Student: The target is an archaeal DUF5611 domain-containing protein: MQQYDIKRGLQENLEKEKLKATAQNVFGKADEKDGKLVISFGALKELKVWSEGKKLCVDTTMDTSVGNDIAAQTIKAYNTFLERVTGLTSKERGKKAQKAAKEGKL

The starting binder is a nanobody, numbered sequentially along its chain: QVQLAESGGGLVQPGGSLRLSCSASGGGLPIDVMGWYRQAPGKQRELVASIWGFLSVNTNYADSVKGRFTISRDNVEKRVYLEMNNLKPEDTAVYYCNAIYDSNQYWGQGTQVTVSS

Modelled complex:
């Protein structure tokens, strides 16, 4: 499971119907199960998406045997979805991880 | 924008071992997927092994190399390695490093691996 912070002013993107609409727009289809969105797309066998408090939560099951074209499409779609919901790009999220790794924190 | 450089290819006898290395320069982090493909003469390029750092670290291997080959990566140095053990003549091919960064694919120039008596 991973959690993502939402940029100030964008908390409404976590509302259930808005989150579902965003997922449908990016991935083409999003089902609902047990209060979570469930998506299958490219290398994502299963992507579960929900909110807890003010954070976006995801749980993923990957098929890493796919070819690189499918992998690239999947990564693009996932990052597009995260950017639309959170307001943060993959590079902005990556800067925090890089800083933590350089400082030995992760 | 990302350049990949392979090393470690060569000639080896059946049953031998080689270690391939690939370094990425340019771009930044994260590099979401790094891996190795190979192409034998007259054949299509095929996946040998990949290592994903996209959401969590995951590895994948072609069935023909499982148990013999091991992929690993160093995200800080942007390198990927392929340890090839118990090499067979059918492993003879040009081996290409591949990476996915910023939703684009990048390829190295290839390194020749030849397994022959």
């Amino acid at each position: 499971m991973q959690q993502y912070d939402i940029k100030r002013g964008l908390q409404e993107n976590l509302e259930k119907e808005k989150l579902k609409a965003t997922a449908q727009n990016v991935f083409g289809k999003a089902d609902e199960k047990d209060g979570k969105l469930v998506i299958s797309f490219g290398a994502l066998k299963e992507l579960k998406v929900w909110s807890e408090g003010k954070k976006l939560c995801v749980d993923t099951t990957m098929d890493t045997s796919v070819g690189n074209d499918i992998a690239a499409q999947t990564i693009k779609a996932y990052n597009t979805f995260l950017e639309r919901v959170t307001g943060l790009t993959s590079k902005e999220r990556g800067k925090k991880a890089q800083k933590a790794a350089k400082e030995g924190k992760l | 924008q990302v350049q990949l450089a392979e090393s470690g290819g060569g000639l080896v006898q059946p049953g031998g071992s080689l270690r391939l290395s690939c370094s990425a320069s340019g771009g930044g982090l994260p590099i979401d997927v790094m891996g190795w493909y190979r192409q034998a003469p007259g054949k299509q390029r095929e996946l040998v092994a990949s290592i994903w750092g996209f959401l969590s670290v995951n590895t994948n291997y072609a069935d023909s190399v499982k148990g013999r080959f091991t992929i690993s990566r160093d995200n800080v140095e942007k390198r990927v390695y392929l340890e090839m053990n118990n090499l067979k003549p059918e492993d003879t091919a040009v081996y290409y490093c591949n990476a996915i960064y910023d939703s684009n694919q990048y390829w190295g120039q290839g390194t020749q691996v030849t397994v022959s008596s």

How does it sit on the target?

Tutor: The structures are computed, and each effect on binding is a model's assessment of the interface, not a measurement. In CDR2, W52, F54 and L55 gather around target M62, with F54 reaching target I75 and Y78. Binder N58 and N60 lie against target T64. Framework Y37 and CDR3 residues I100 and Q105 meet the target helix at N68. Farther along it, CDR1's D32 rests on I75, while binder D102 forms a salt bridge with target K91. This design is our reference until a candidate outranks it.

Student: What does D102F do?

Tutor: It ranks far worse. An aromatic ring replaces the CDR3 carboxylate that pairs with target K91. The candidate cannot be placed reliably, so the cause could be the lost charge, the added bulk or both.

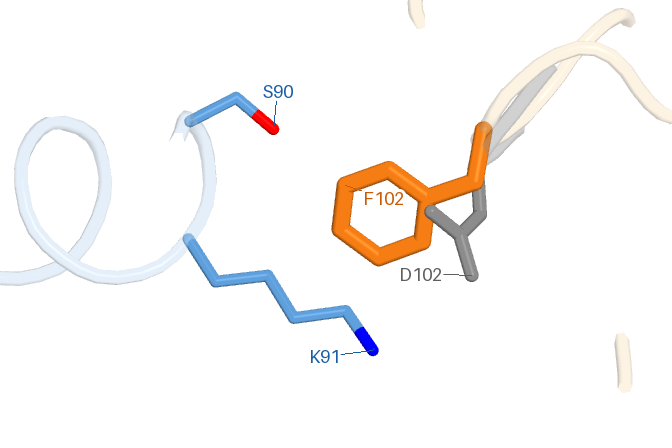
D102F is overlaid on the reference pose near target S90 and K91, with the old side chain gray, the new one orange and target residues blue. The close-ups each come from a single predicted structure, whose polar contacts are dashed; only those that persist from model to model count as bonds in the text.

Student: And Q105L, also in CDR3?

Tutor: The modelled interface improves, making this the reference. Glutamine touches target N68 and hydrogen-bonds to D69; leucine gives up that bond but lies against N68, D69 and A72. Binder N98 and W107 also come to touch target N68. Nonpolar coverage seems to suit this stretch of helix.

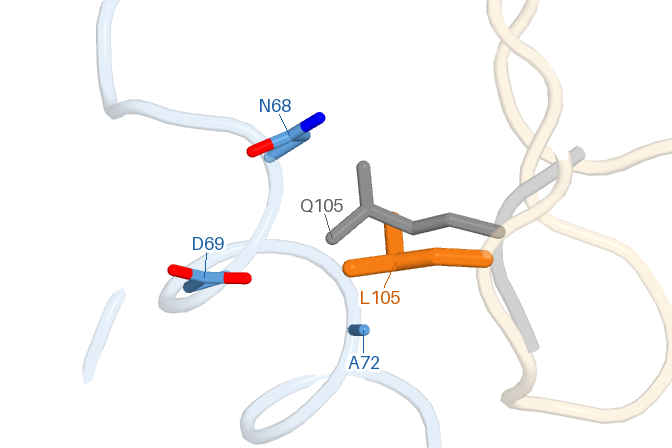
Q105L is shown with target N68, D69 and A72.

Student: What about Y101Q?

Tutor: Predicted affinity is about the same, so the reference stays. This CDR3 tyrosine only grazes target K91, and glutamine finds no lasting partner. Some contacts elsewhere drop out, including the salt bridge from binder D102, which suggests that bridge is dispensable.

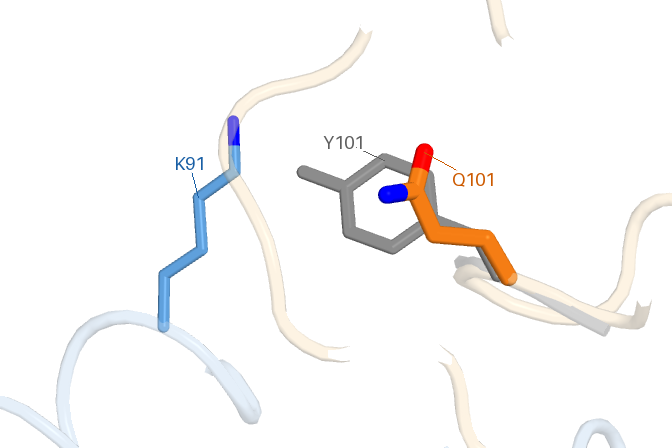
Y101Q appears beside target K91.

Student: How does D32T fare in CDR1?

Tutor: It is predicted to weaken binding greatly. Aspartate rests against target I75, which threonine hardly reaches. Binder W52 also loses target M62, and the D102 salt bridge goes. Threonine's branching or lack of charge may unsettle the neighbouring loops.

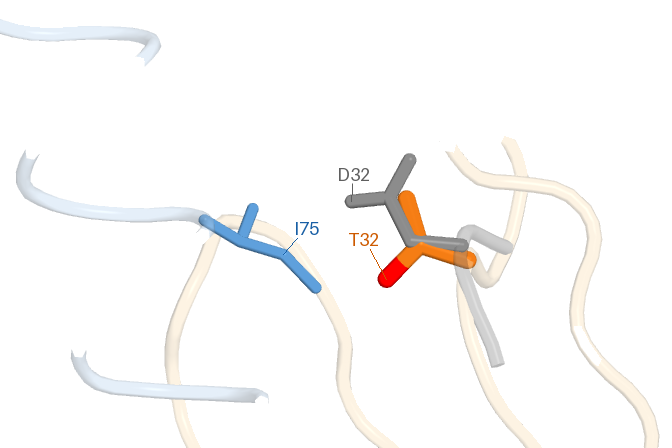
D32T is drawn with target I75.

Student: What happens with S50A in CDR2?

Tutor: The candidate ranks far worse. Serine only brushes target T64, yet with alanine no dependable binding arrangement emerges. The contacts don't explain so large an effect, though the hydroxyl might support the binder's own structure.

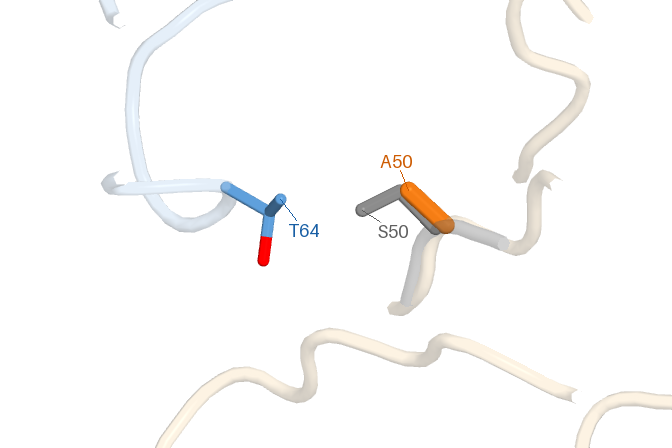
S50A is superimposed on the reference pose near target T64.

Student: Suppose L55Q and L105I come together?

Tutor: Predicted affinity is lower. Binder L55 sits on target T60, M62 and Y78, whereas glutamine turns toward the target's N-terminus and bonds to its backbone at V58 and T60. Isoleucine at 105 keeps target N68 and A72 but loses D69. Binder Y37 and W52 lose their bonds to the target backbone, so new hydrogen bonds need not mean a net gain. Neither change can be blamed alone.

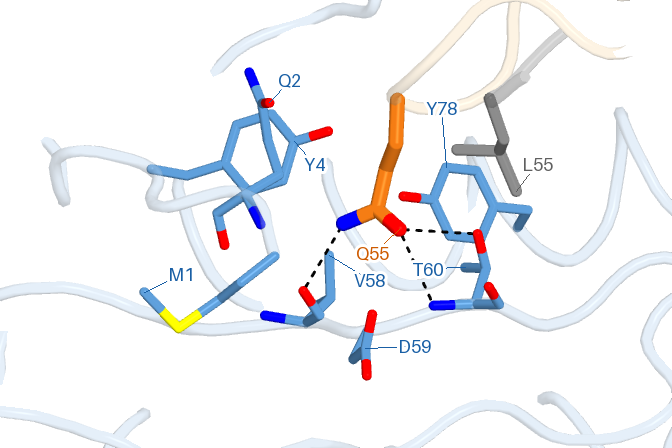
L55Q is shown among target M1, Q2, V58, D59, T60 and Y78.

Student: And N58G with I100V?

Tutor: The ranking hardly moves, and neither change is kept. Glycine removes CDR2 residue 58's contact with target T64. In CDR3, the shorter valine touches target N68 and A72 instead of A71, A72 and I75. Both trims appear tolerable, unless their effects cancel.

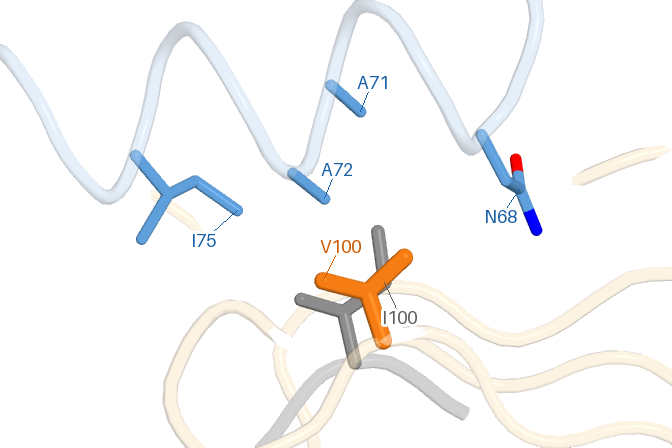
I100V faces target N68, A71, A72 and I75.

Student: What of G53R, Y101E, S103D and L105Q together?

Tutor: Predicted binding is essentially unchanged, so the reference stands. Binder R53 and E101 have no stable target partner, and D103 touches target K76 as serine does. The restored Q105 hydrogen-bonds to target N68 and D69, while binder N98 lets go of N68. Since leucine outranks glutamine as a single change, the other changes may be compensating.

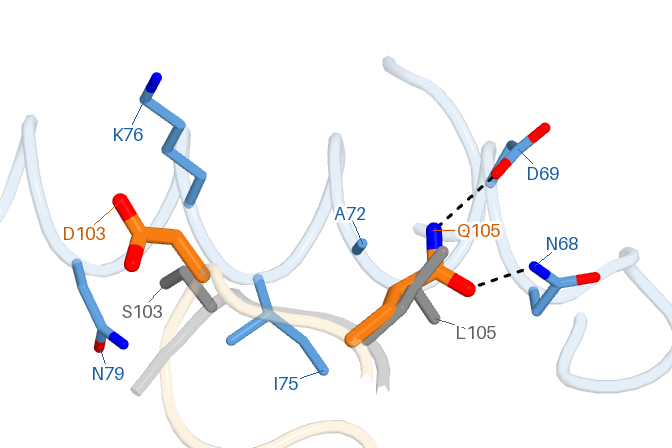
L105Q and S103D appear along target N68, D69, A72 and K76.

Student: How about D32Y, S56N, N58H and L105S?

Tutor: The modelled interface deteriorates sharply. Binder Y32 adds a hydrogen bond to target N79, H58 reaches target M62, and N56 stays marginal. But S105 trades leucine's helix coverage for a bond to target N68, and binder Y37 and W52 lose their bonds to the target backbone. Those losses may outweigh the gains, though no single cause is isolated.

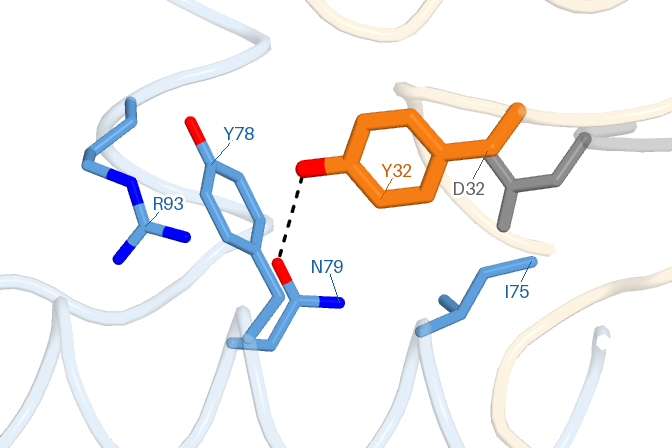
D32Y is drawn near target I75, Y78, N79 and R93.

Student: What do L55W and L105Y do?

Tutor: They are predicted to weaken binding substantially. Tryptophan keeps target T60 and Y78 but exchanges M62 for Q2. Tyrosine bonds to target D69 and leaves N68 and A72. The whole binder shifts, taking Y37 off target N68, so one or both rings may be too large for the original fit.

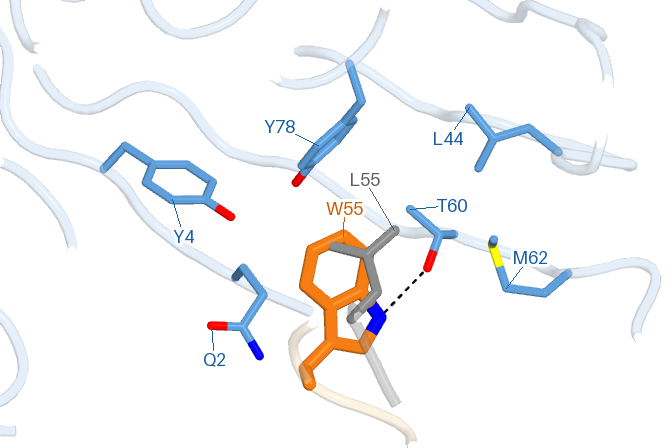
L55W is shown with target Q2, T60, M62 and Y78.

Student: And N98Y by itself?

Tutor: It ranks worse. This CDR3 asparagine nestles against target N68 and hydrogen-bonds to it, while tyrosine makes only glancing contact. Binder Y37 loses its bond to that residue's backbone, and I100 comes off target A71 and I75. A compact polar group seems to fit here better than a ring.

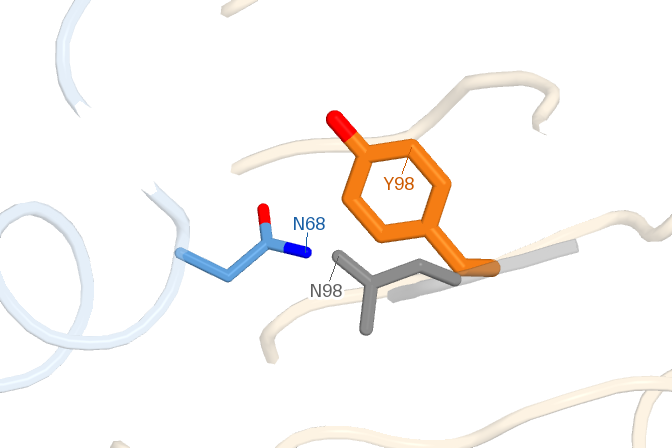
N98Y appears next to target N68.

Student: What follows from W52H, F54V, N98S and L105E?

Tutor: Predicted affinity is far lower. In the reference, W52 spans target A43, M62, T64, V66 and A71, and F54 covers target M62, I75 and Y78. Both shrink, while two partners of target N68 change as well. Lost nonpolar surface is a plausible cause, but there is no trustworthy pose from which to read new contacts.

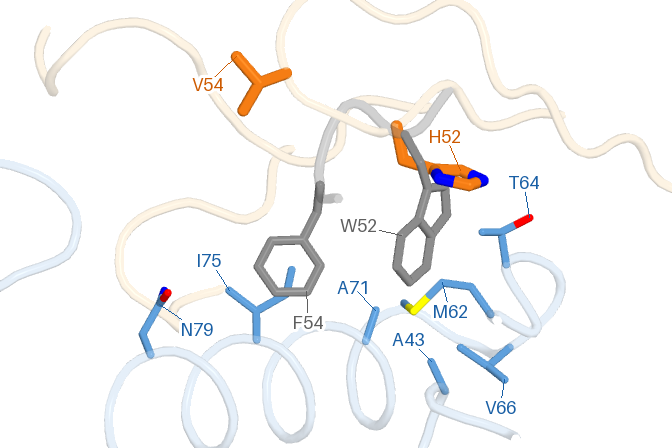
W52H and F54V are overlaid on the reference pose by target A43, M62, T64, V66, A71 and I75.

Student: What about F54M alone?

Tutor: This candidate ranks far worse. Methionine is still hydrophobic, but it puts a flexible chain where a flat ring meets target M62, I75 and Y78, and the binder's placement becomes uncertain. The site probably needs shape as well as greasiness.

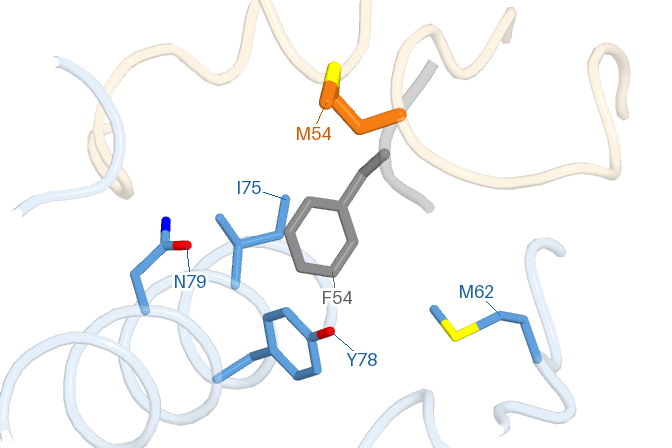
F54M is laid over the reference pose beside target M62, I75, Y78 and N79.

Student: And F54W with S103G?

Tutor: The pair is predicted to strengthen binding, and both join Q105L in the reference. Tryptophan retains phenylalanine's partners and adds target T74. Glycine eases off target K76, while binder N104 bonds to that lysine and D102 swaps its salt bridge for a hydrogen bond to target N79. The broader ring, a more flexible CDR3 or both could be responsible.

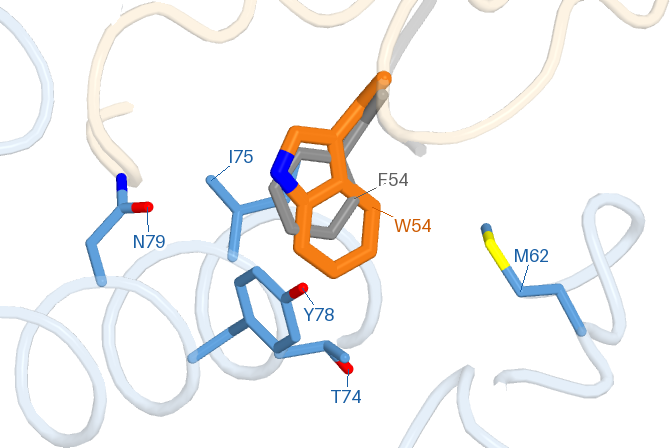
F54W is shown against target M62, T74, I75 and Y78.

Student: How do S50N, N58D, I100V and Y101Q fare?

Tutor: Predicted affinity is higher, and this candidate becomes the reference. Where S50 has no persistent contact, asparagine hydrogen-bonds to target N68 and the backbone of V66. Binder D58 preserves the bond to target T64, V100 keeps target N68 and A72 but loses A71, and Q101 stays out of contact. The longer polar reach at 50 is an appealing explanation, but S50N is never tested alone.

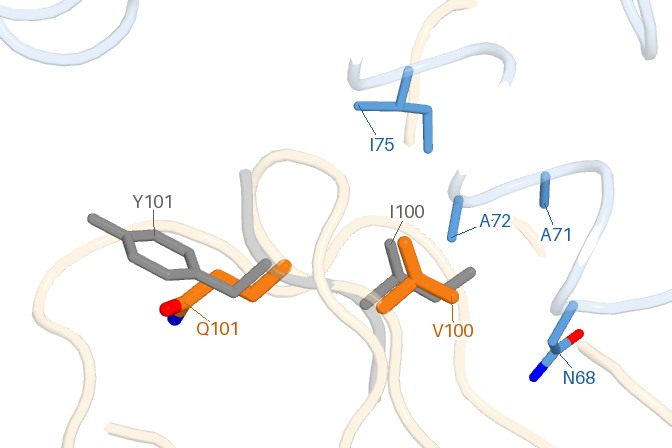
I100V and Y101Q are drawn with target N68, A71, A72 and I75.

Student: What happens with D32S, L55Y, D58I and L105S?

Tutor: The modelled interface deteriorates greatly. Binder S32 scarcely reaches target I75, and neither Y55 nor S105 holds on to the surface its leucine covers. I58 still touches target T64, but its side chain cannot hydrogen-bond. With several patches eroding together, the blame cannot be divided.

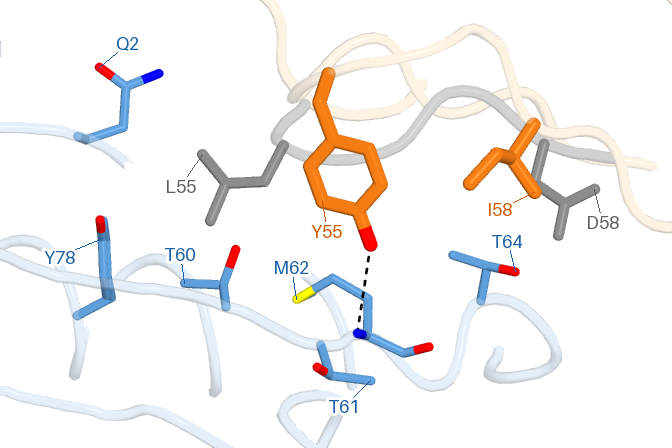
L55Y and D58I appear near target T60, M62, T64 and Y78.

Student: And G28D with S56V?

Tutor: The candidate ranks about level with the reference and is not carried forward. In CDR1, aspartate gains a salt bridge to target K91 where glycine has no steady partner. In CDR2, valine touches target M62 just as serine does. The new charge pair may barely repay the cost of shedding water.

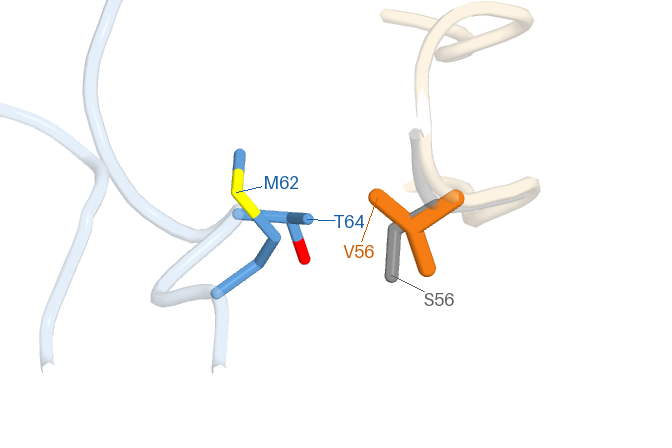
S56V is shown beside target M62 and T64.

Student: Which design is best overall?

Tutor: The one carrying S50N, F54W, N58D, I100V, Y101Q, S103G and Q105L. It ranks far better than the start, and its interface is predicted with confidence.

Its sequence is: QVQLAESGGGLVQPGGSLRLSCSASGGGLPIDVMGWYRQAPGKQRELVANIWGWLSVDTNYADSVKGRFTISRDNVEKRVYLEMNNLKPEDTAVYYCNAVQDGNLYWGQGTQVTVSS

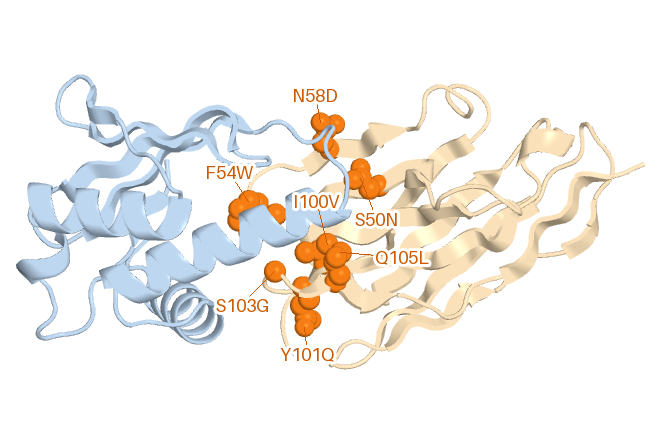
The whole final complex shows the target in pale blue, the binder in pale orange and the side chains that differ from the start as orange spheres.

Student: So what does this target want from a binder?

Tutor: The predictions favor an aromatic core in CDR2, with W52 spread across target M62 through A71 and a broad ring at 54 against target M62, I75 and Y78. They also favor leucine at 55, on target T60 and Y78, and at 105, on target N68, D69 and A72, where valine or isoleucine at 100 helps cover the helix.

Around that core they favor well-placed polar groups. Binder Y37, N50 and N98 hydrogen-bond to target N68, and D58 and N60 to target T64. Aspartate is worth keeping at binder 32 and 102, although salt bridges to target K91 seem to matter little in themselves. Position 101 is permissive.

The single changes to avoid are methionine at 54, alanine at 50, threonine at 32, tyrosine at 98 and phenylalanine at 102. Large rings at 55 and 105, or serine at 105, also look unfavorable, though that evidence comes only from combinations. In these predictions, extra contacts do not rescue a design that loses its hold on the target backbone at both T64 and N68.